Reading a series of nanobody mutations against IscX

The target is the FeS assembly protein IscX: MMCKALDGNIPYNNSKKHYTSSRIKLSKGRPDMGLRWTDTIDIAIELSEAHPDVDPQWVRFTDMHAWICALPEFSDDPTKSTEGLLEAIQMAWIDEAN

The starting nanobody (VHH) is: EVQLVESGGRLVRTGGSLRLSCAASGFTSNNYIMGWFRQAPGKEREVVAAIVIKVGKPWHADFVKGRFTISRDNAKNTVYLQMNSLKPEDTAVYYCAAASGAPGSDNLETMYWGQGTQVTVSS

The site runs from about V59 to L86 of IscX and includes a helix (F61 to A70) and the loop after it (L71 to T79). At the start, the nanobody meets it through I33 in CDR1 and A50, V52, K54, K57 and W59 in CDR2. Numbering is sequential along each chain and follows no antibody scheme. All structures and outcomes here are computed predictions, not measurements. Each round is compared with the baseline, meaning the best design so far.

Round 1 is A99L in CDR3, where the alanine has no steady contact with IscX. The predicted outcome is a gain in binding, so L99 joins the baseline. The leucine rests against target T79 and the pose shifts, bringing binder L108 onto target T62 and binder E109 near the like-charged target E83. The longer side chain probably spans a gap that alanine cannot.

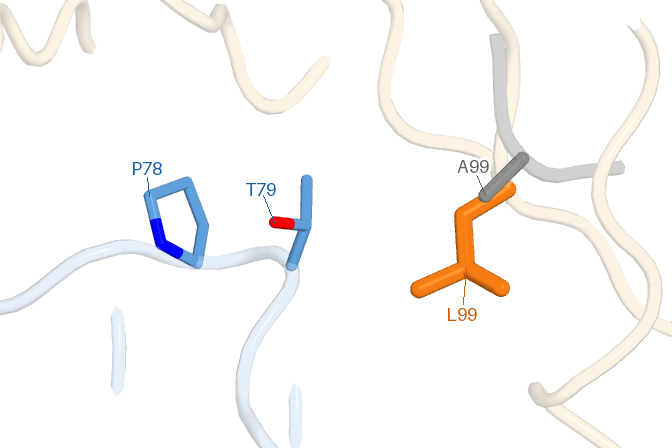
A99L beside target P78 and T79, with the old side chain gray, the new one orange and target residues blue. The close-ups each come from a single predicted structure, whose polar contacts are dashed; the text follows the consensus of the predictions, so the two can differ.

Round 2 is W59H in CDR2. The tryptophan hydrogen-bonds to the backbone of target S75 and D76 and lies against D76, D77 and P78. From what the model says, this likely diminishes binding severely. No reliable pose emerges. Histidine can donate a hydrogen bond, but its smaller ring presumably cannot also cover the loop.

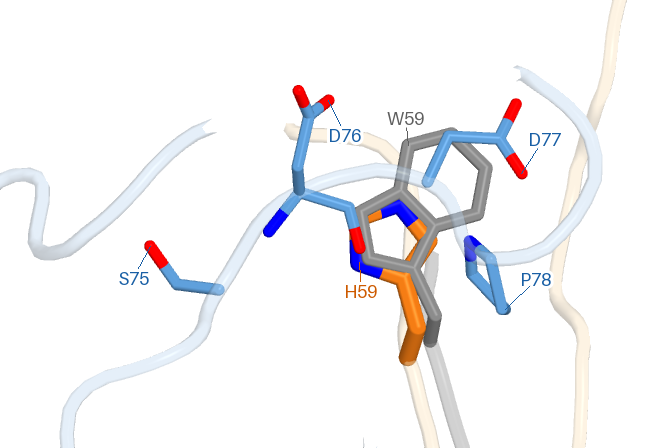
W59H with target S75, D76, D77 and P78.

Round 3 combines I33A in CDR1 with G104S and D106I in CDR3. I33 sits against target H65 and P78, G104 grazes target R60, and D106 leans on R60 while hydrogen-bonding to the target F61 backbone. The predicted affinity trails the baseline's by a wide margin. The binder cannot be placed with confidence. Lost packing at 33 or lost polar contact at 106 could be responsible, but the three mutations cannot be separated.

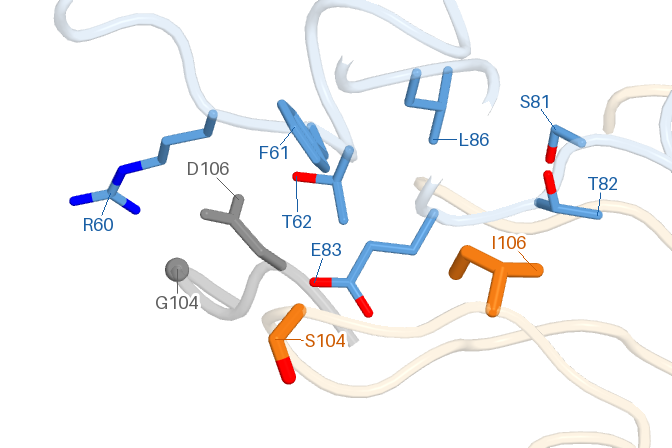
D106I and G104S laid onto the baseline pose, near target R60, F61, T62 and E83.

Round 4 is L99R, replacing the leucine that touches target T79. When you put arginine here, predicted affinity falls sharply. There is no trustworthy pose to inspect, but my guess is that a long, charged side chain fits poorly in a space that suits leucine.

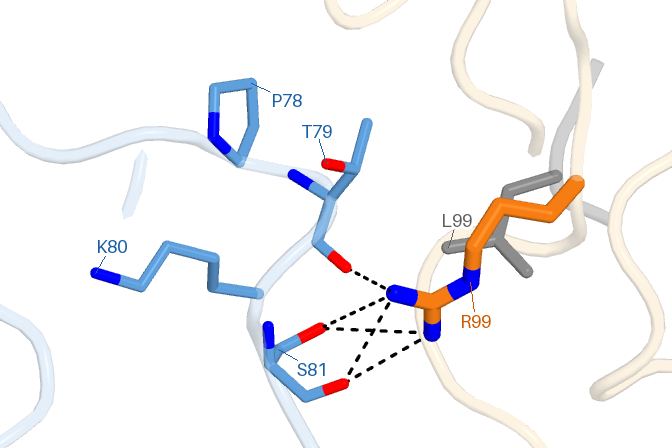
L99R with target P78, T79, K80 and S81.

Round 5 is V52L in CDR2, where valine contacts target C69 and P78. Going by the prediction, it probably makes no difference to binding, and valine stays. Leucine keeps those contacts and adds target A70, but binder I33 leaves target H65, and binder K54 loses target A66 and its salt bridge to target D63. The gains and losses may simply cancel.

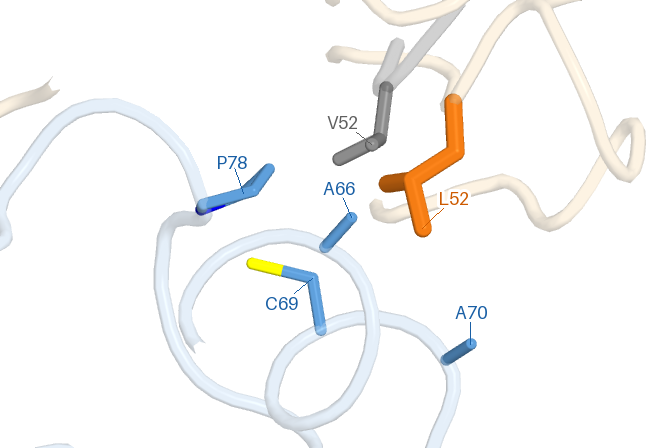
V52L with target A66, C69, A70 and P78.

Round 6 is W59V, again changing the tryptophan that lies along target S75 to P78. The way I read the prediction, this is a major loss for binding. The complex has no convincing pose. Valine is hydrophobic but offers neither a broad face nor a side-chain donor. Together with W59H, this suggests that the loop needs the size and shape of the indole ring.

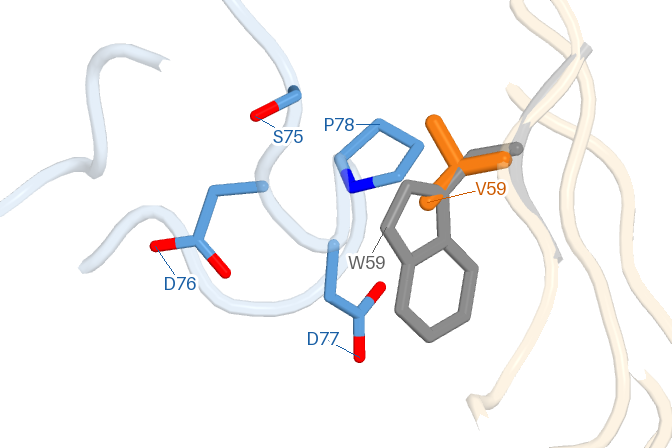
W59V laid onto the baseline pose, with target S75 through P78.

Round 7 is K57D in CDR2. The lysine hydrogen-bonds to the backbone of target C69, L71 and F74. The computed outcome is a large loss of binding, with no dependable pose. Backbone carbonyls at the end of a helix make a good seat for a positive amine, and a short, negative aspartate would likely be repelled there.

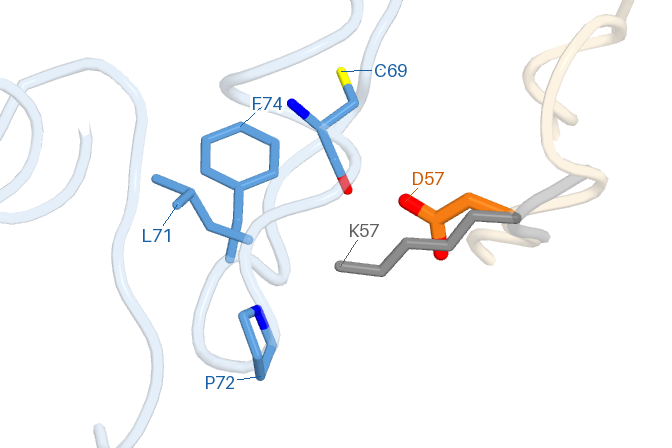
K57D laid onto the baseline pose, with target C69, L71, P72 and F74.

Round 8 is E109L in CDR3, changing the glutamate close to target E83. From what the model says, this likely enhances binding a great deal, and it becomes the baseline. L109 packs against target T62 and H65. Binder N31 gains a hydrogen bond to target D63 and contact with A66, and binder I33 reaches target C69. Meanwhile binder V52 loses target P78, and binder K54 loses target D63 and A66. The likely benefit is twofold: charge repulsion goes away and nonpolar packing replaces it.

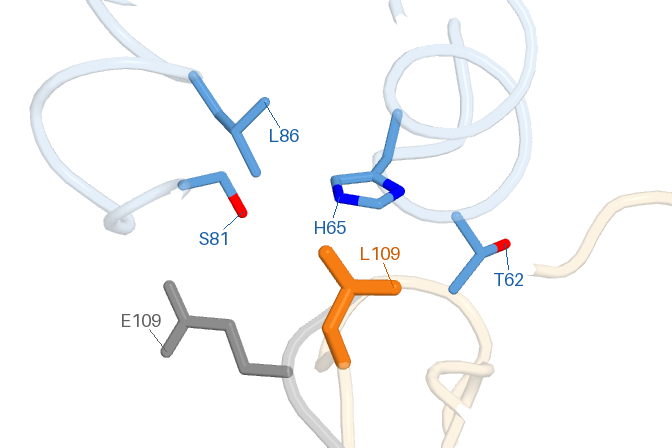
E109L with the old binder laid onto the new pose, beside target T62, H65, S81 and L86.

Round 9 combines K54S in CDR2 with S100G and L109V in CDR3. K54 and S100 have no steady contact at this point, while L109 touches target T62 and H65. The predicted affinity exceeds the baseline's, so all three are carried forward. V109 contacts target F61 as well as T62 and H65, S54 brushes target A70, G100 brushes T62, and binder L99 regains target T79. Valine may fit the helix more snugly, but no single mutation can take the credit.

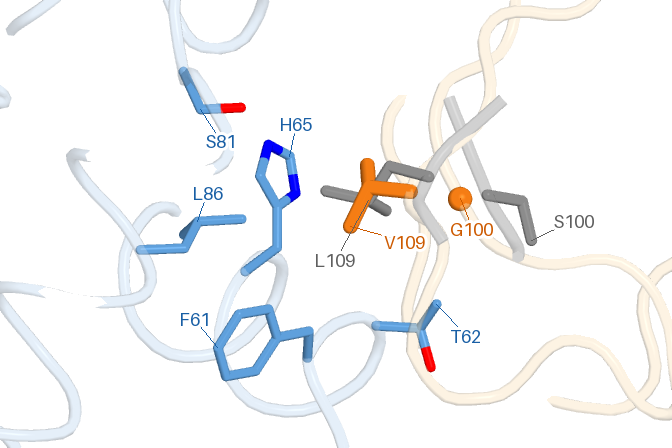
L109V and S100G with target F61, T62, H65, S81 and L86.

Round 10 brings I33H, K57W and L108T together. I33 contacts target H65, C69 and P78, K57 holds the target backbone at the helix end, and L108 in CDR3 only skims target T62. With these in the binder, predicted affinity drops steeply. No credible pose remains. Losing the lysine amine is a reasonable suspect given K57D, though the other mutations may contribute.

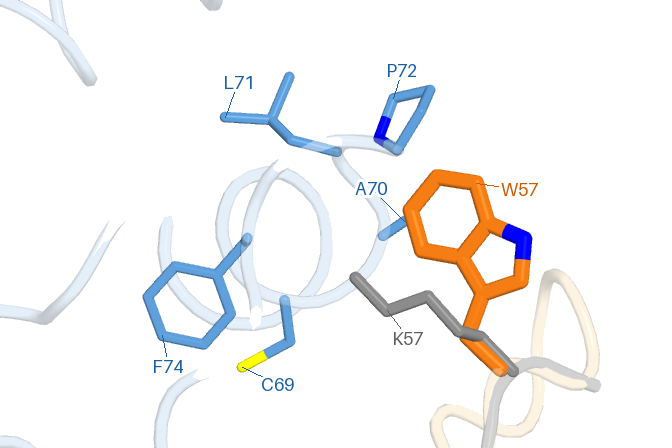
K57W laid onto the baseline pose, with target C69, A70, L71, P72 and F74.

Round 11 is N31M in CDR1, where asparagine hydrogen-bonds to target D63 and touches A66. As modelled, it probably impairs binding. Methionine finds no lasting contact. Binder Y32 picks up target T62 and H65, while binder I33 and L99 both lose H65. Methionine cannot replace the amide's hydrogen bond, and the rearrangement apparently does not make up for it.

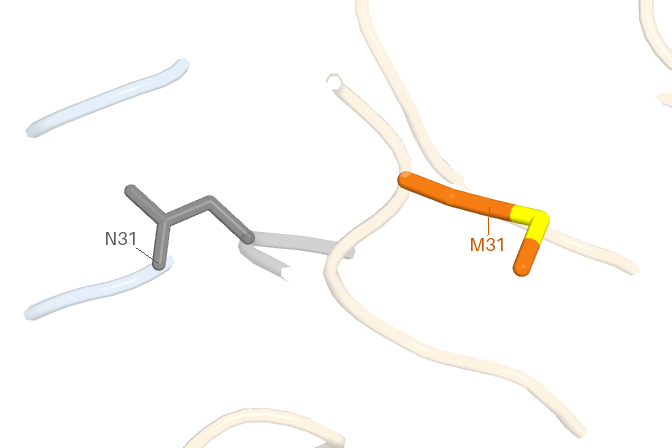
N31M with the old binder laid onto the new pose and no target residue close enough to draw.

Round 12 is V55K in CDR2, where valine rests on target A70. The way I see it, this is a non-event for predicted binding, and the baseline stands. Lysine only grazes A70, binder K57 gains contact with that alanine, and binder I33 loses target P78. Position 55 is probably peripheral enough to leave a charge in solvent.

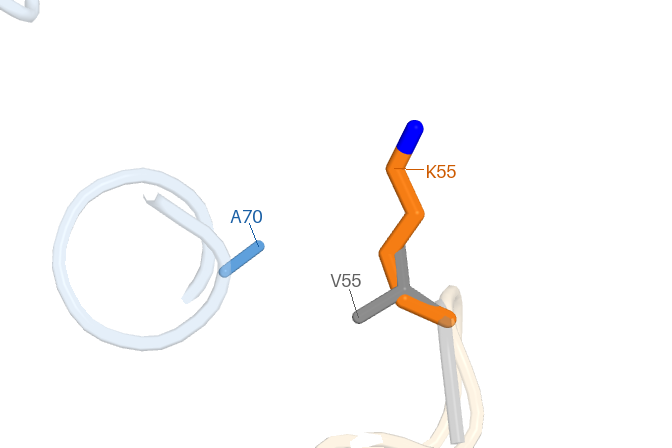
V55K beside target A70.

Round 13 combines K57T, L99H and S105T. K57 bonds to the backbone of target C69, L71 and F74, L99 contacts target H65 and T79, and S105 in CDR3 just reaches target T62. The predicted outcome is a heavy loss of binding. Neither threonine makes steady contact, whereas H99 keeps leucine's partners and adds a hydrogen bond to H65. That points toward the missing lysine bonds, although this round does not isolate them.

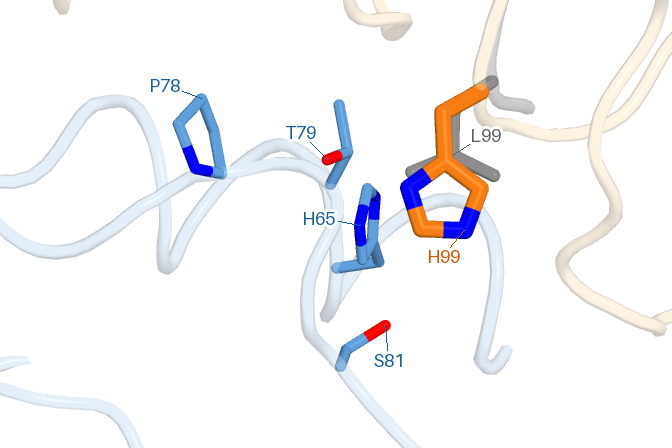
L99H with target H65, P78, T79 and S81.

Round 14 is I33T, changing the isoleucine that touches target H65, C69 and P78. According to the model, this likely diminishes binding. Threonine retains only P78. It seems too small and polar to bridge the helix and the loop as isoleucine does.

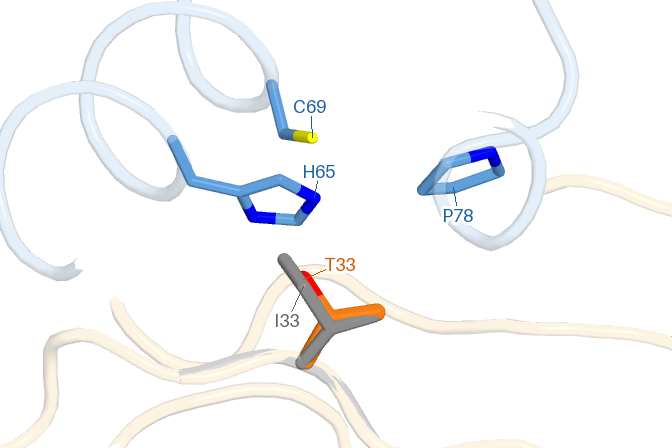
I33T with target H65, C69 and P78.

Round 15 is N107G in CDR3, where asparagine hydrogen-bonds to the backbone of target F61. The computed affinity about equals the baseline's, so N107 stays. Glycine makes only glancing contact with target F61 and T62. The hydrogen bond may be worth little because water can replace it.

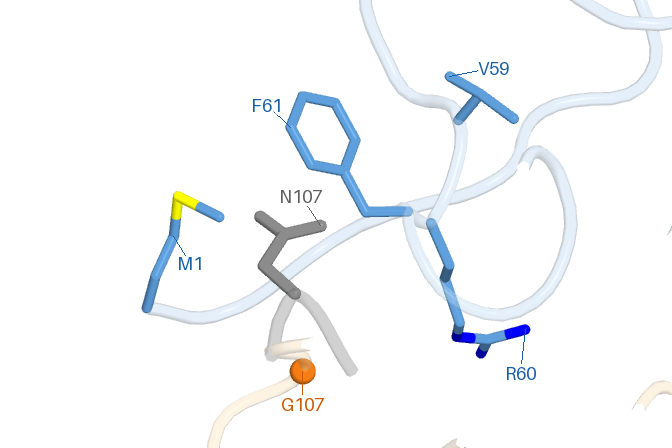
N107G with target M1, V59, R60 and F61.

Round 16 is N107M, replacing the same asparagine at the target F61 backbone. When you put methionine in, predicted affinity holds, and the baseline is unchanged. It scarcely reaches F61. With both a tiny and a long residue tolerated, this side chain appears to contribute little.

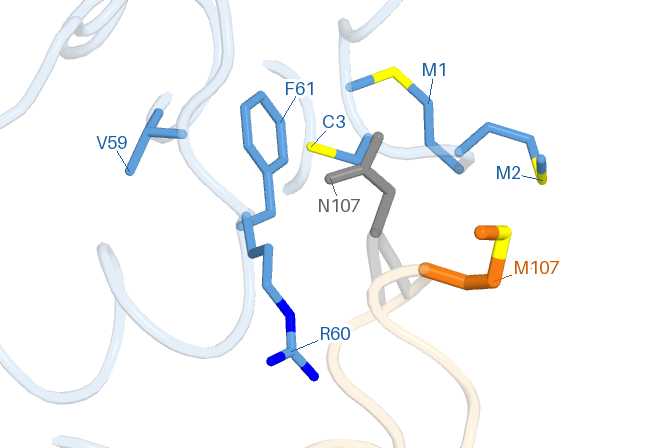
N107M with target M1, M2, C3, V59, R60 and F61.

The best design overall comes from round 9. It carries K54S, A99L, S100G and E109V relative to the start and is predicted to bind far better.

Its sequence is: EVQLVESGGRLVRTGGSLRLSCAASGFTSNNYIMGWFRQAPGKEREVVAAIVISVGKPWHADFVKGRFTISRDNAKNTVYLQMNSLKPEDTAVYYCAALGGAPGSDNLVTMYWGQGTQVTVSS

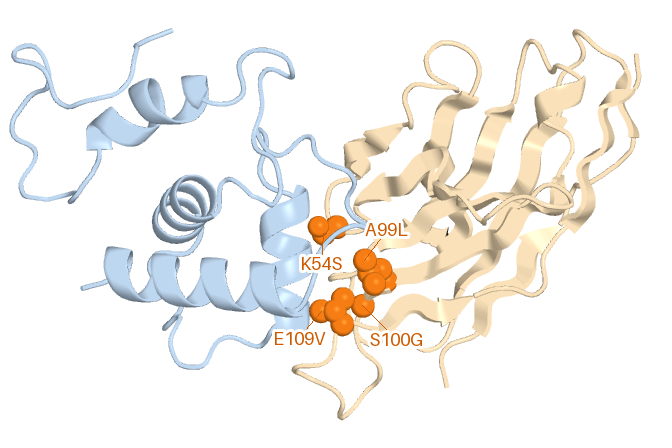
The whole final complex, with IscX pale blue, the nanobody pale orange and side chains that differ from the start as orange spheres.

For this target, the predictions favor CDR2 side chains that grip backbone: a lysine at 57 for target C69, L71 and F74, and a tryptophan at 59 along target S75 to P78. Around them, they favor aliphatic packing, with binder I33 bridging target H65, C69 and P78, binder L99 on target H65 and T79, and valine or leucine at 109 against target T62 and H65. Asparagine at 31 supplies a polar partner for target D63. Binder D106, which forms a salt bridge with target R60 in the final model, looks worth keeping, though it is never changed alone.

The predictions disfavor acidic residues at binder positions 57 and 109, smaller side chains at 33 and 59, arginine at 99 and methionine at 31. Positions 52, 55 and 107 tolerate the substitutions tried, with no predicted gain.